Mutating a helical minibinder against a PTS EIIA domain

The target was a PTS EIIA type-2 domain-containing protein, from a family of phosphoryl carriers in bacterial phosphotransferase systems. Its binding site spanned helices, strands and loops, and mixed hydrophobic side chains with charged and polar ones.

Target sequence: MDITKILNVKNIKLNMVANNKEEVIEELTDLLVADGSIINRDDFIRDVWRREAQGSTGFENHIAIPHGKSSAVSHTTLAIGRTQREIPWESLDGSDIRCIILFAVRLEDQNTTHIRLLTQVSSALADDEIIAKLLKEDDPNNIIELFKEQD

Starting binder, 93 residues: MSEIEKALKELQKASADEWVKENPDYEKVYKLAKKLYKVAKKESKNPRILELTDQMKRRMKKIVKSKSKKEIRVEIILMIFNIWDLQDELAKQ

Predicted complex (target, then binder):
């Protein structure tokens, strides 16, 4: 599955109003409820928090990658958000979070589609220029362009 | 704490220490990924745990042999996701 075929402007919110981790997860979940990818809001949020309890999903460079593997997900997808201020979220490099890539994973996709999406996200996050653009880009269409693979 | 959890914590600590270095000791982390896989084979019948630990072993083998900084970086990020997925799976037990 090509990540650019599941990403669209509906999954991207570059002007999030959330001020803390809980509000981030709720605000991004609401995007995915609105697009039909999440069929039970509260179940999905509970599954994200269950995962987060195993260890924070703060990554590097102000990026967090929370995820929920849940029966509440109808289609494996992701939401991308950026907050207006840094969010306290324990991360691998100690940075506070500004950009969030929330994975919503259908349980049956854990060993298939999910792995392919993770590979594509990993390719983007391995590129410092792409990370810099994720943190400053204001056009959701240009965010989608950052994940395009050449092949 | 299970033997799998102990081996995973050992791997996580070593990888956290090495990934921030200019010249990481990838062989050290690869040895720990192999150990984790062996412990998982011995202690678990859960096919997802077995697959995740096998993937981690194979990623570290690829990292050790790679001449590409970008390829190594991608595999390191995928290792982090494998670790997170394994933590999630272990918590279900």
């Amino acid at each position: 599955m090509d990540i650019t075929k599941i990403l669209n402007v509906k999954n991207i919110k570059l002007n999030m109003v959330a001020n803390n981790k809980e509000e981030v997860i709720e605000e991004l979940t609401d995007l995915l409820v609105a697009d039909g990818s999440i069929i039970n809001r509260d179940d999905f949020i509970r599954d994200v928090w269950r995962r987060e309890a195993q260890g924070s999903t703060g990554f590097e460079n102000h990026i967090a990658i929370p995820h929920g593997k849940s029966s509440a997900v109808s289609h494996t997808t992701l939401a991308i958000g950026r907050t207006q201020r840094e969010i306290p979220w324990e991360s691998l490099d100690g940075s506070d979070i500004r950009c969030i890539i929330l994975f919503a994973v259908r349980l049956e996709d854990q060993n298939t589609t999910h792995i392919r999406l993770l590979t594509q996200v990993s390719s983007a996050l391995a590129d410092d220029e792409i990370i810099a653009k994720l943190l400053k880009e204001d056009d959701p269409n240009n965010i989608i362009e950052l994940f395009k693979e050449q092949d | 704490m299970s033997e799998i959890e102990k081996a995973l914590k050992e791997l996580q600590k070593a990888s956290a220490d090495e990934w921030v270095k200019e010249n990481p000791d990838y062989e050290k982390v690869y040895k720990l990924a192999k150990k984790l896989y062996k412990v998982a084979k011995k202690e678990s019948k859960n096919p997802r745990i077995l697959e995740l630990t096998d993937q981690m072993k194979r990623r570290m083998k690829k990292i050790v042999k790679s001449k590409s900084k970008k390829e190594i970086r991608v595999e390191i990020i995928l290792m982090i996701f494998n670790i997170w997925d394994l933590q999630d799976e272990l918590a279900k037990q």

All structures and binding effects described here were computed predictions, and none was measured. In the starting model, the binder laid helix 4 across target Phe59, Ile65, Leu118 and Leu125, reaching target Glu60 at one end and target Arg51 and Lys69 toward the other. Binder helix 3 met target Gln110 and Asn111. Each trial mutated the best binder so far, called the working design, and was compared with it.

1. Arg73Trp and Ala91Lys changed opposite ends of helix 4. Arg73 had formed a salt bridge with target Glu60 and touched target Ala126, while Ala91 had rested on target Gln54. Predicted binding weakened greatly, and the variant could not be placed reliably on the target. Losing the salt bridge was a plausible cause, although the two mutations were not separated.

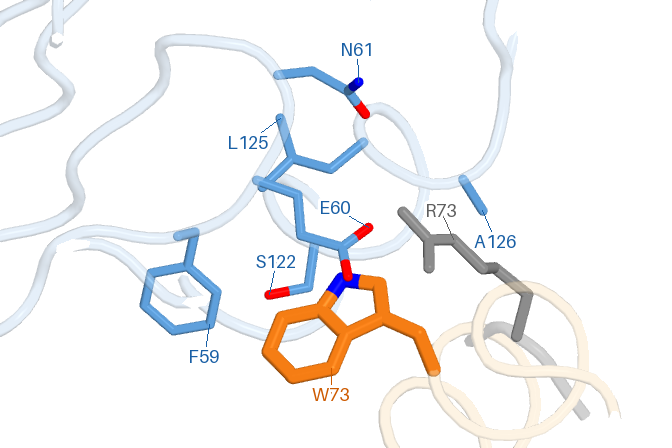
Arg73Trp, with the old side chain in gray, the new one in orange, and target residues including Phe59, Glu60 and Ala126 in blue. Throughout, dashed lines are the polar contacts of just the one model drawn; only those that persist from model to model count as bonds in the text.

2. Trp84Met and Asp88Phe replaced two helix 4 residues that leaned on target Arg51. Trp84 had also made a backbone hydrogen bond with that arginine and contacted target Thr57 and His67. The calculation gave much weaker binding, with no dependable model of the complex. Methionine may have been a poor substitute for the broad indole ring, but Phe88 could have contributed.

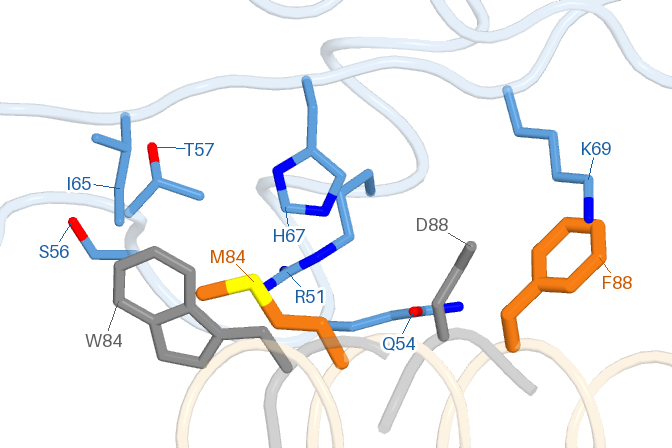
Trp84Met and Asp88Phe beside target Arg51, Thr57, His67 and Lys69.

3. Ile77Phe, Phe81Leu and Trp84Asn altered the middle of helix 4. Ile77 had sat among target Phe59, Ser122, Leu125 and Ala126, Phe81 against target Ile65 and Leu118, and Trp84 against target Arg51, Thr57 and His67. In silico, affinity declined steeply, and the binder's position became uncertain. Crowding at position 77 or lost nonpolar surface at 84 could have been responsible.

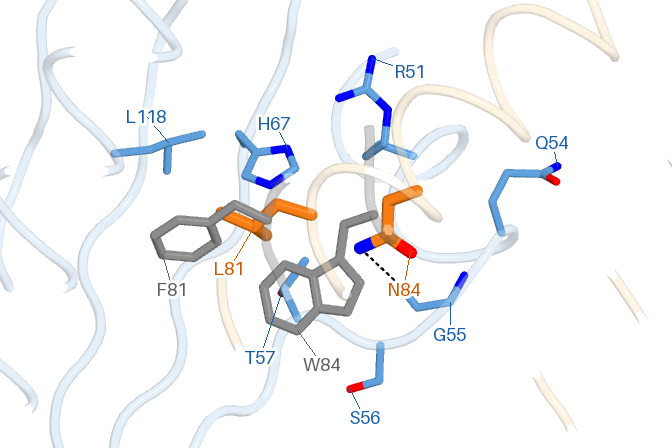
Trp84Asn and Phe81Leu with target Arg51, Thr57, His67 and Leu118.

4. Gln55Val on helix 3 came with Asp88Tyr. Gln55 had only grazed target Ile115, and Asp88 had lain against target Arg51. Predicted binding was essentially unchanged, so the starting sequence remained the working design. Val55 made no persistent contact, while Tyr88 still met Arg51, suggesting that position 88 had room for a ring.

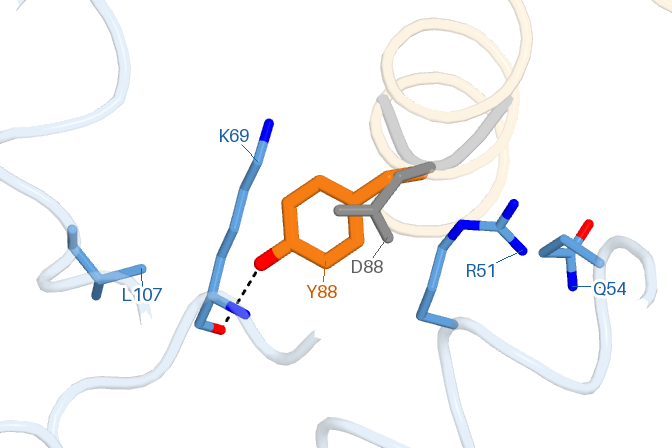
Asp88Tyr near target Arg51, Gln54, Lys69 and Leu107.

5. Arg48Tyr replaced a helix 3 arginine that hydrogen-bonded to target Gln110 and Asn111 and lay near target Lys69. Computed binding was much tighter, and this variant became the working design. Tyr48 packed against Gln110 and Asn111 and hydrogen-bonded to Lys69. Exchanging charge repulsion for a hydrogen bond probably explained the gain, even though binder Lys92 now approached the similarly charged target Arg50.

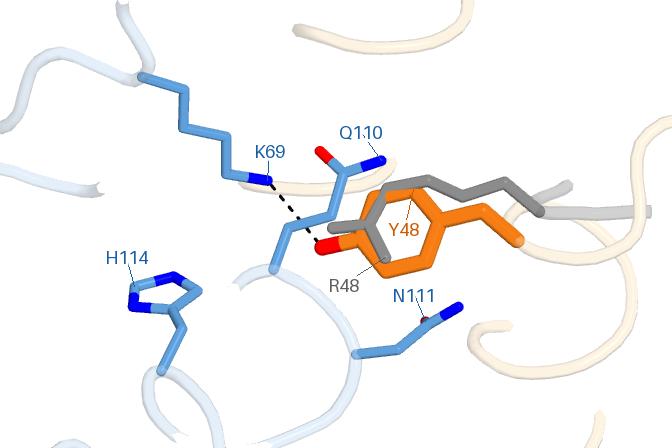
Arg48Tyr among target Lys69, Gln110, Asn111 and His114.

6. Asp85Leu removed a helix 4 carboxylate that paired with target Lys69 and hydrogen-bonded to target His114. Modelled affinity was on par with the working design, and the mutation was not kept. Leu85 rested against His114, while Lys69 lost its bond to binder Tyr48 and formed a salt bridge with binder Asp88. The new packing and the replacement charge partner may have offset the losses.

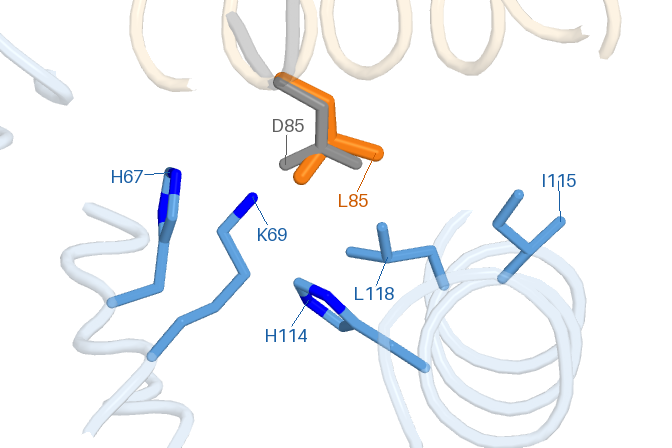
Asp85Leu with target His67, Lys69, His114 and Leu118.

7. Lys6Glu, Trp84Tyr and Gln87Glu were tried together. Lys6, on helix 1, had no lasting target contact, Trp84 had covered target Arg51, Thr57 and His67, and Gln87 had brushed target Arg51 and Gln54. Predicted binding weakened. Yet Tyr84 kept the tryptophan's partners and added target Ile65, Glu87 formed a salt bridge with Arg51, and Glu6 stayed out of the interface. Binder Ile80 lost touch with target Leu92, but the contacts did not clearly explain the decline.

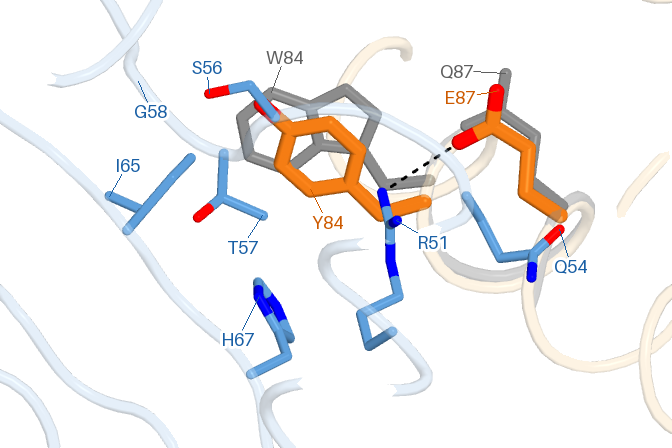
Trp84Tyr and Gln87Glu beside target Arg51, Gln54, Thr57, Ile65 and His67.

8. Asp85Thr again replaced the partner of target Lys69 and His114. The computation returned far weaker binding. Thr85 scarcely reached Lys69 and no longer engaged His114. Since leucine had been tolerated, losing the charge was not a sufficient explanation. More likely, the short, branched threonine gave up the polar bonds without supplying packing in return.

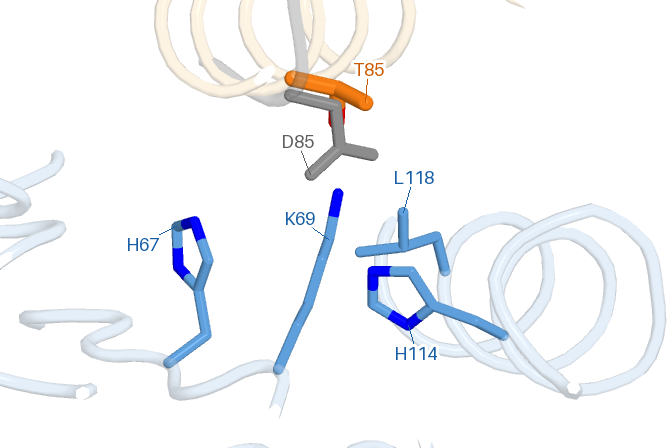
Asp85Thr near target His67, Lys69, His114 and Leu118.

9. Leu78Tyr, Trp84Ile and Asp88Leu ran along helix 4. Leu78 had contacted target Leu118 and Ser122, while Trp84 and Asp88 had shared target Arg51. In silico, affinity fell far below that of the working design, and no trustworthy binding arrangement emerged. As in trials 2 and 3, position 84 had lost its aromatic ring, a suggestive pattern that no single mutation tested.

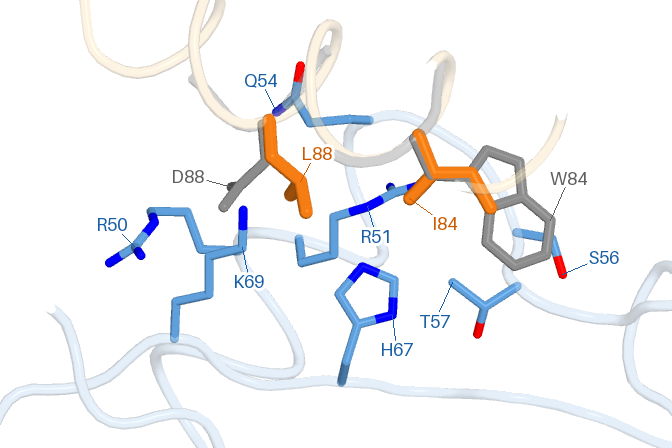
Trp84Ile and Asp88Leu, superimposed on the earlier design's pose, with target Arg50, Arg51, Thr57 and His67.

10. Glu51Phe on helix 3 was paired with Phe81Leu. Glu51 had made only glancing contact with target Asn111, and Phe81 had lain on target Ile65 and Leu118. Predicted binding improved, and both mutations were carried forward. Phe51 packed against target Asn111 and Ile115, while Leu81 retained the old ring's partners. The added hydrophobic contact from helix 3 was an attractive explanation, but neither mutation was tested alone.

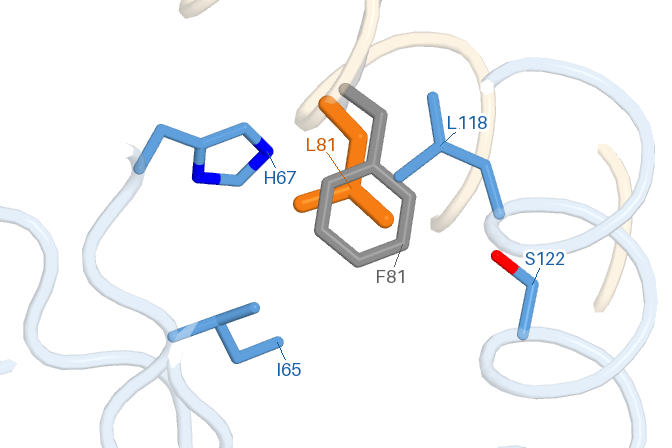
Phe81Leu with target Ile65, His67, Leu118 and Ser122.

11. Ile77Met changed the side chain seated among target Phe59, Ser122, Leu125 and Ala126. Computed binding was much weaker. Met77 touched the same residues, but binder Leu78 parted from target Leu118, and binder Trp84 lost its backbone hydrogen bond with target Arg51. The longer, more flexible methionine may have disturbed the seating of helix 4.

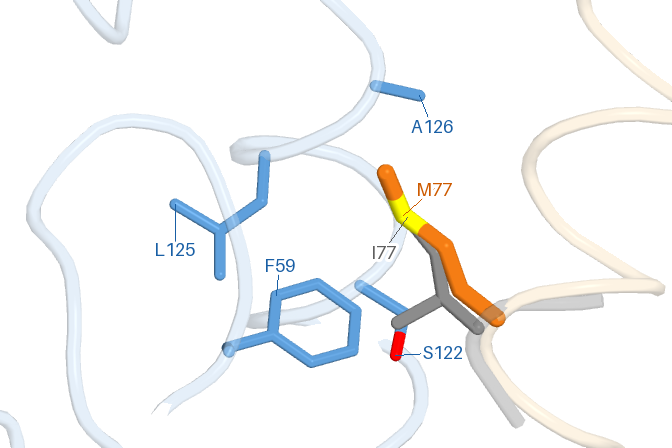
Ile77Met among target Phe59, Ser122, Leu125 and Ala126.

12. Trp19Tyr on helix 1 accompanied Val74Ala and Met79Val on helix 4. Val74 had touched target Ser122 and Ser123, whereas Trp19 and Met79 had no consistent target partner. Modelled affinity improved, and all three mutations entered the working design. Tyr19 packed against target Phe59, Glu60 and Leu92 and hydrogen-bonded to Glu60. Ala74 only skimmed the surface, and Val79 stayed clear of it. Nearby, binder Val20 reached target Leu92, and binder Lys70 formed a salt bridge with target Asp127. Recruiting helix 1 probably helped, and the smaller Ala74 may have eased the approach, but their contributions could not be separated.

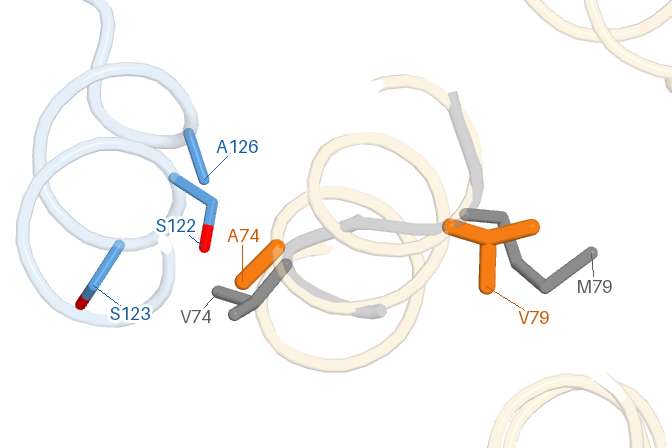
Val74Ala and Met79Val, shown with target Ser122, Ser123 and Ala126.

13. Leu81Arg replaced the leucine lying against target Ile65 and Leu118. Predicted binding weakened sharply. Arg81 kept those contacts and hydrogen-bonded to target His67, while binder Trp84 lost its backbone hydrogen bond with target Arg51 and its contact with target Phe59. Burying a charge where phenylalanine and leucine had both fitted probably cost more than the new bond repaid.

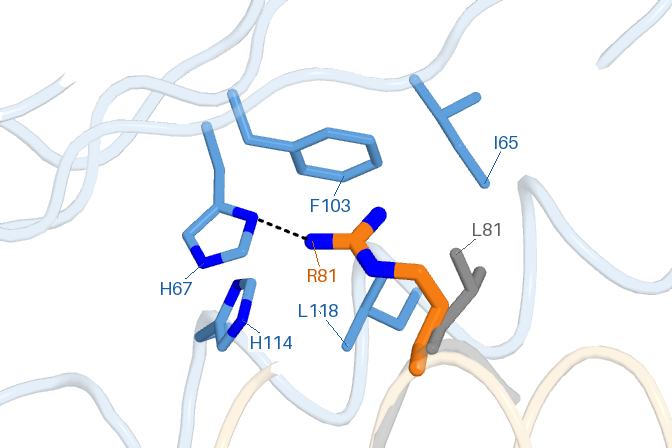
Leu81Arg beside target Ile65, His67, Phe103 and Leu118.

14. Ile77Met recurred in the updated working design, where Ile77 still contacted target Phe59, Ser122, Leu125 and Ala126. Computed binding was again weaker, though by less than before. This time Met77 lost contact with Ala126. A decline in both backgrounds suggested that this hollow preferred isoleucine's compact, branched shape.

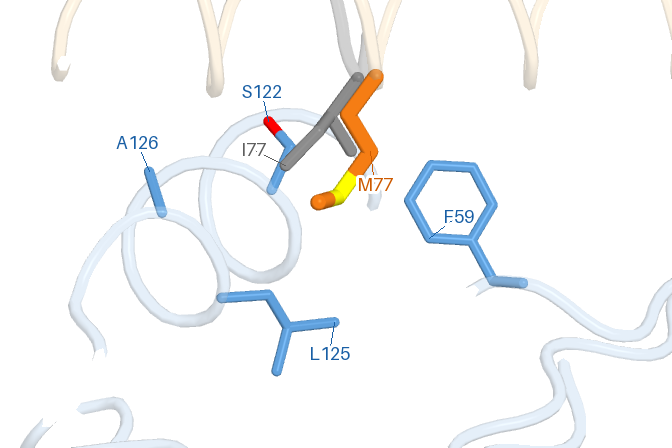
Ile77Met with target Phe59, Ser122, Leu125 and Ala126.

15. Arg73Phe replaced an arginine that by now formed salt bridges with target Glu60 and Asp128 and hydrogen-bonded to the backbone of target Ala126. In silico, affinity declined greatly. Phe73 retained only the packing against Ala126. This single mutation supported the inference from trial 1 that an aromatic ring could not replace a positive, hydrogen-bonding group at this acidic edge.

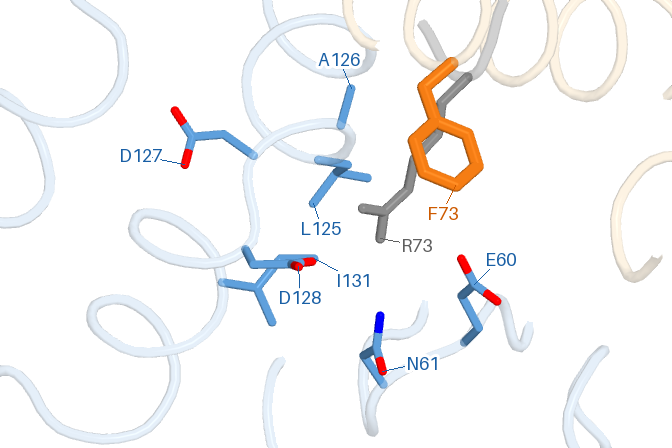
Arg73Phe near target Glu60, Ala126, Asp127 and Asp128.

The best design overall came from trial 12 and carried Trp19Tyr, Arg48Tyr, Glu51Phe, Val74Ala, Met79Val and Phe81Leu. Its predicted binding was far better than that of the starting design, and its interface was modelled with confidence.

Final sequence: MSEIEKALKELQKASADEYVKENPDYEKVYKLAKKLYKVAKKESKNPYILFLTDQMKRRMKKIVKSKSKKEIRAEIILVILNIWDLQDELAKQ

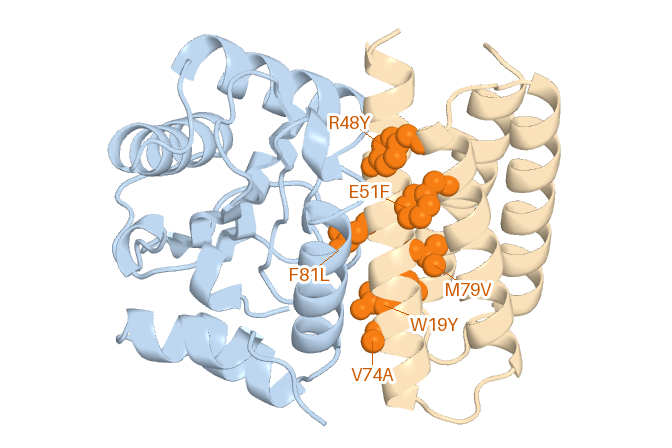
The whole final complex, with the target in pale blue, the binder in pale orange, and side chains that differ from the start as orange spheres.

The predictions favored a binder with a hydrophobic stripe along helix 4: compact isoleucine at 77, a nonpolar residue such as leucine at 81, and probably tryptophan at 84, although that position was never changed alone. Around this stripe they favored complementary polar groups, chiefly binder Arg73 against target Glu60 and Asp128, and binder Tyr48 against target Lys69. Position 85 was served by either aspartate, bonding to target Lys69 and His114, or leucine, packing against that histidine. Binder Tyr19 and Phe51 widened the interface with aromatic contacts, though each arrived alongside other mutations. The predictions argued against a positive charge at 48 or 81, methionine at 77, threonine at 85, and an aromatic ring in place of Arg73.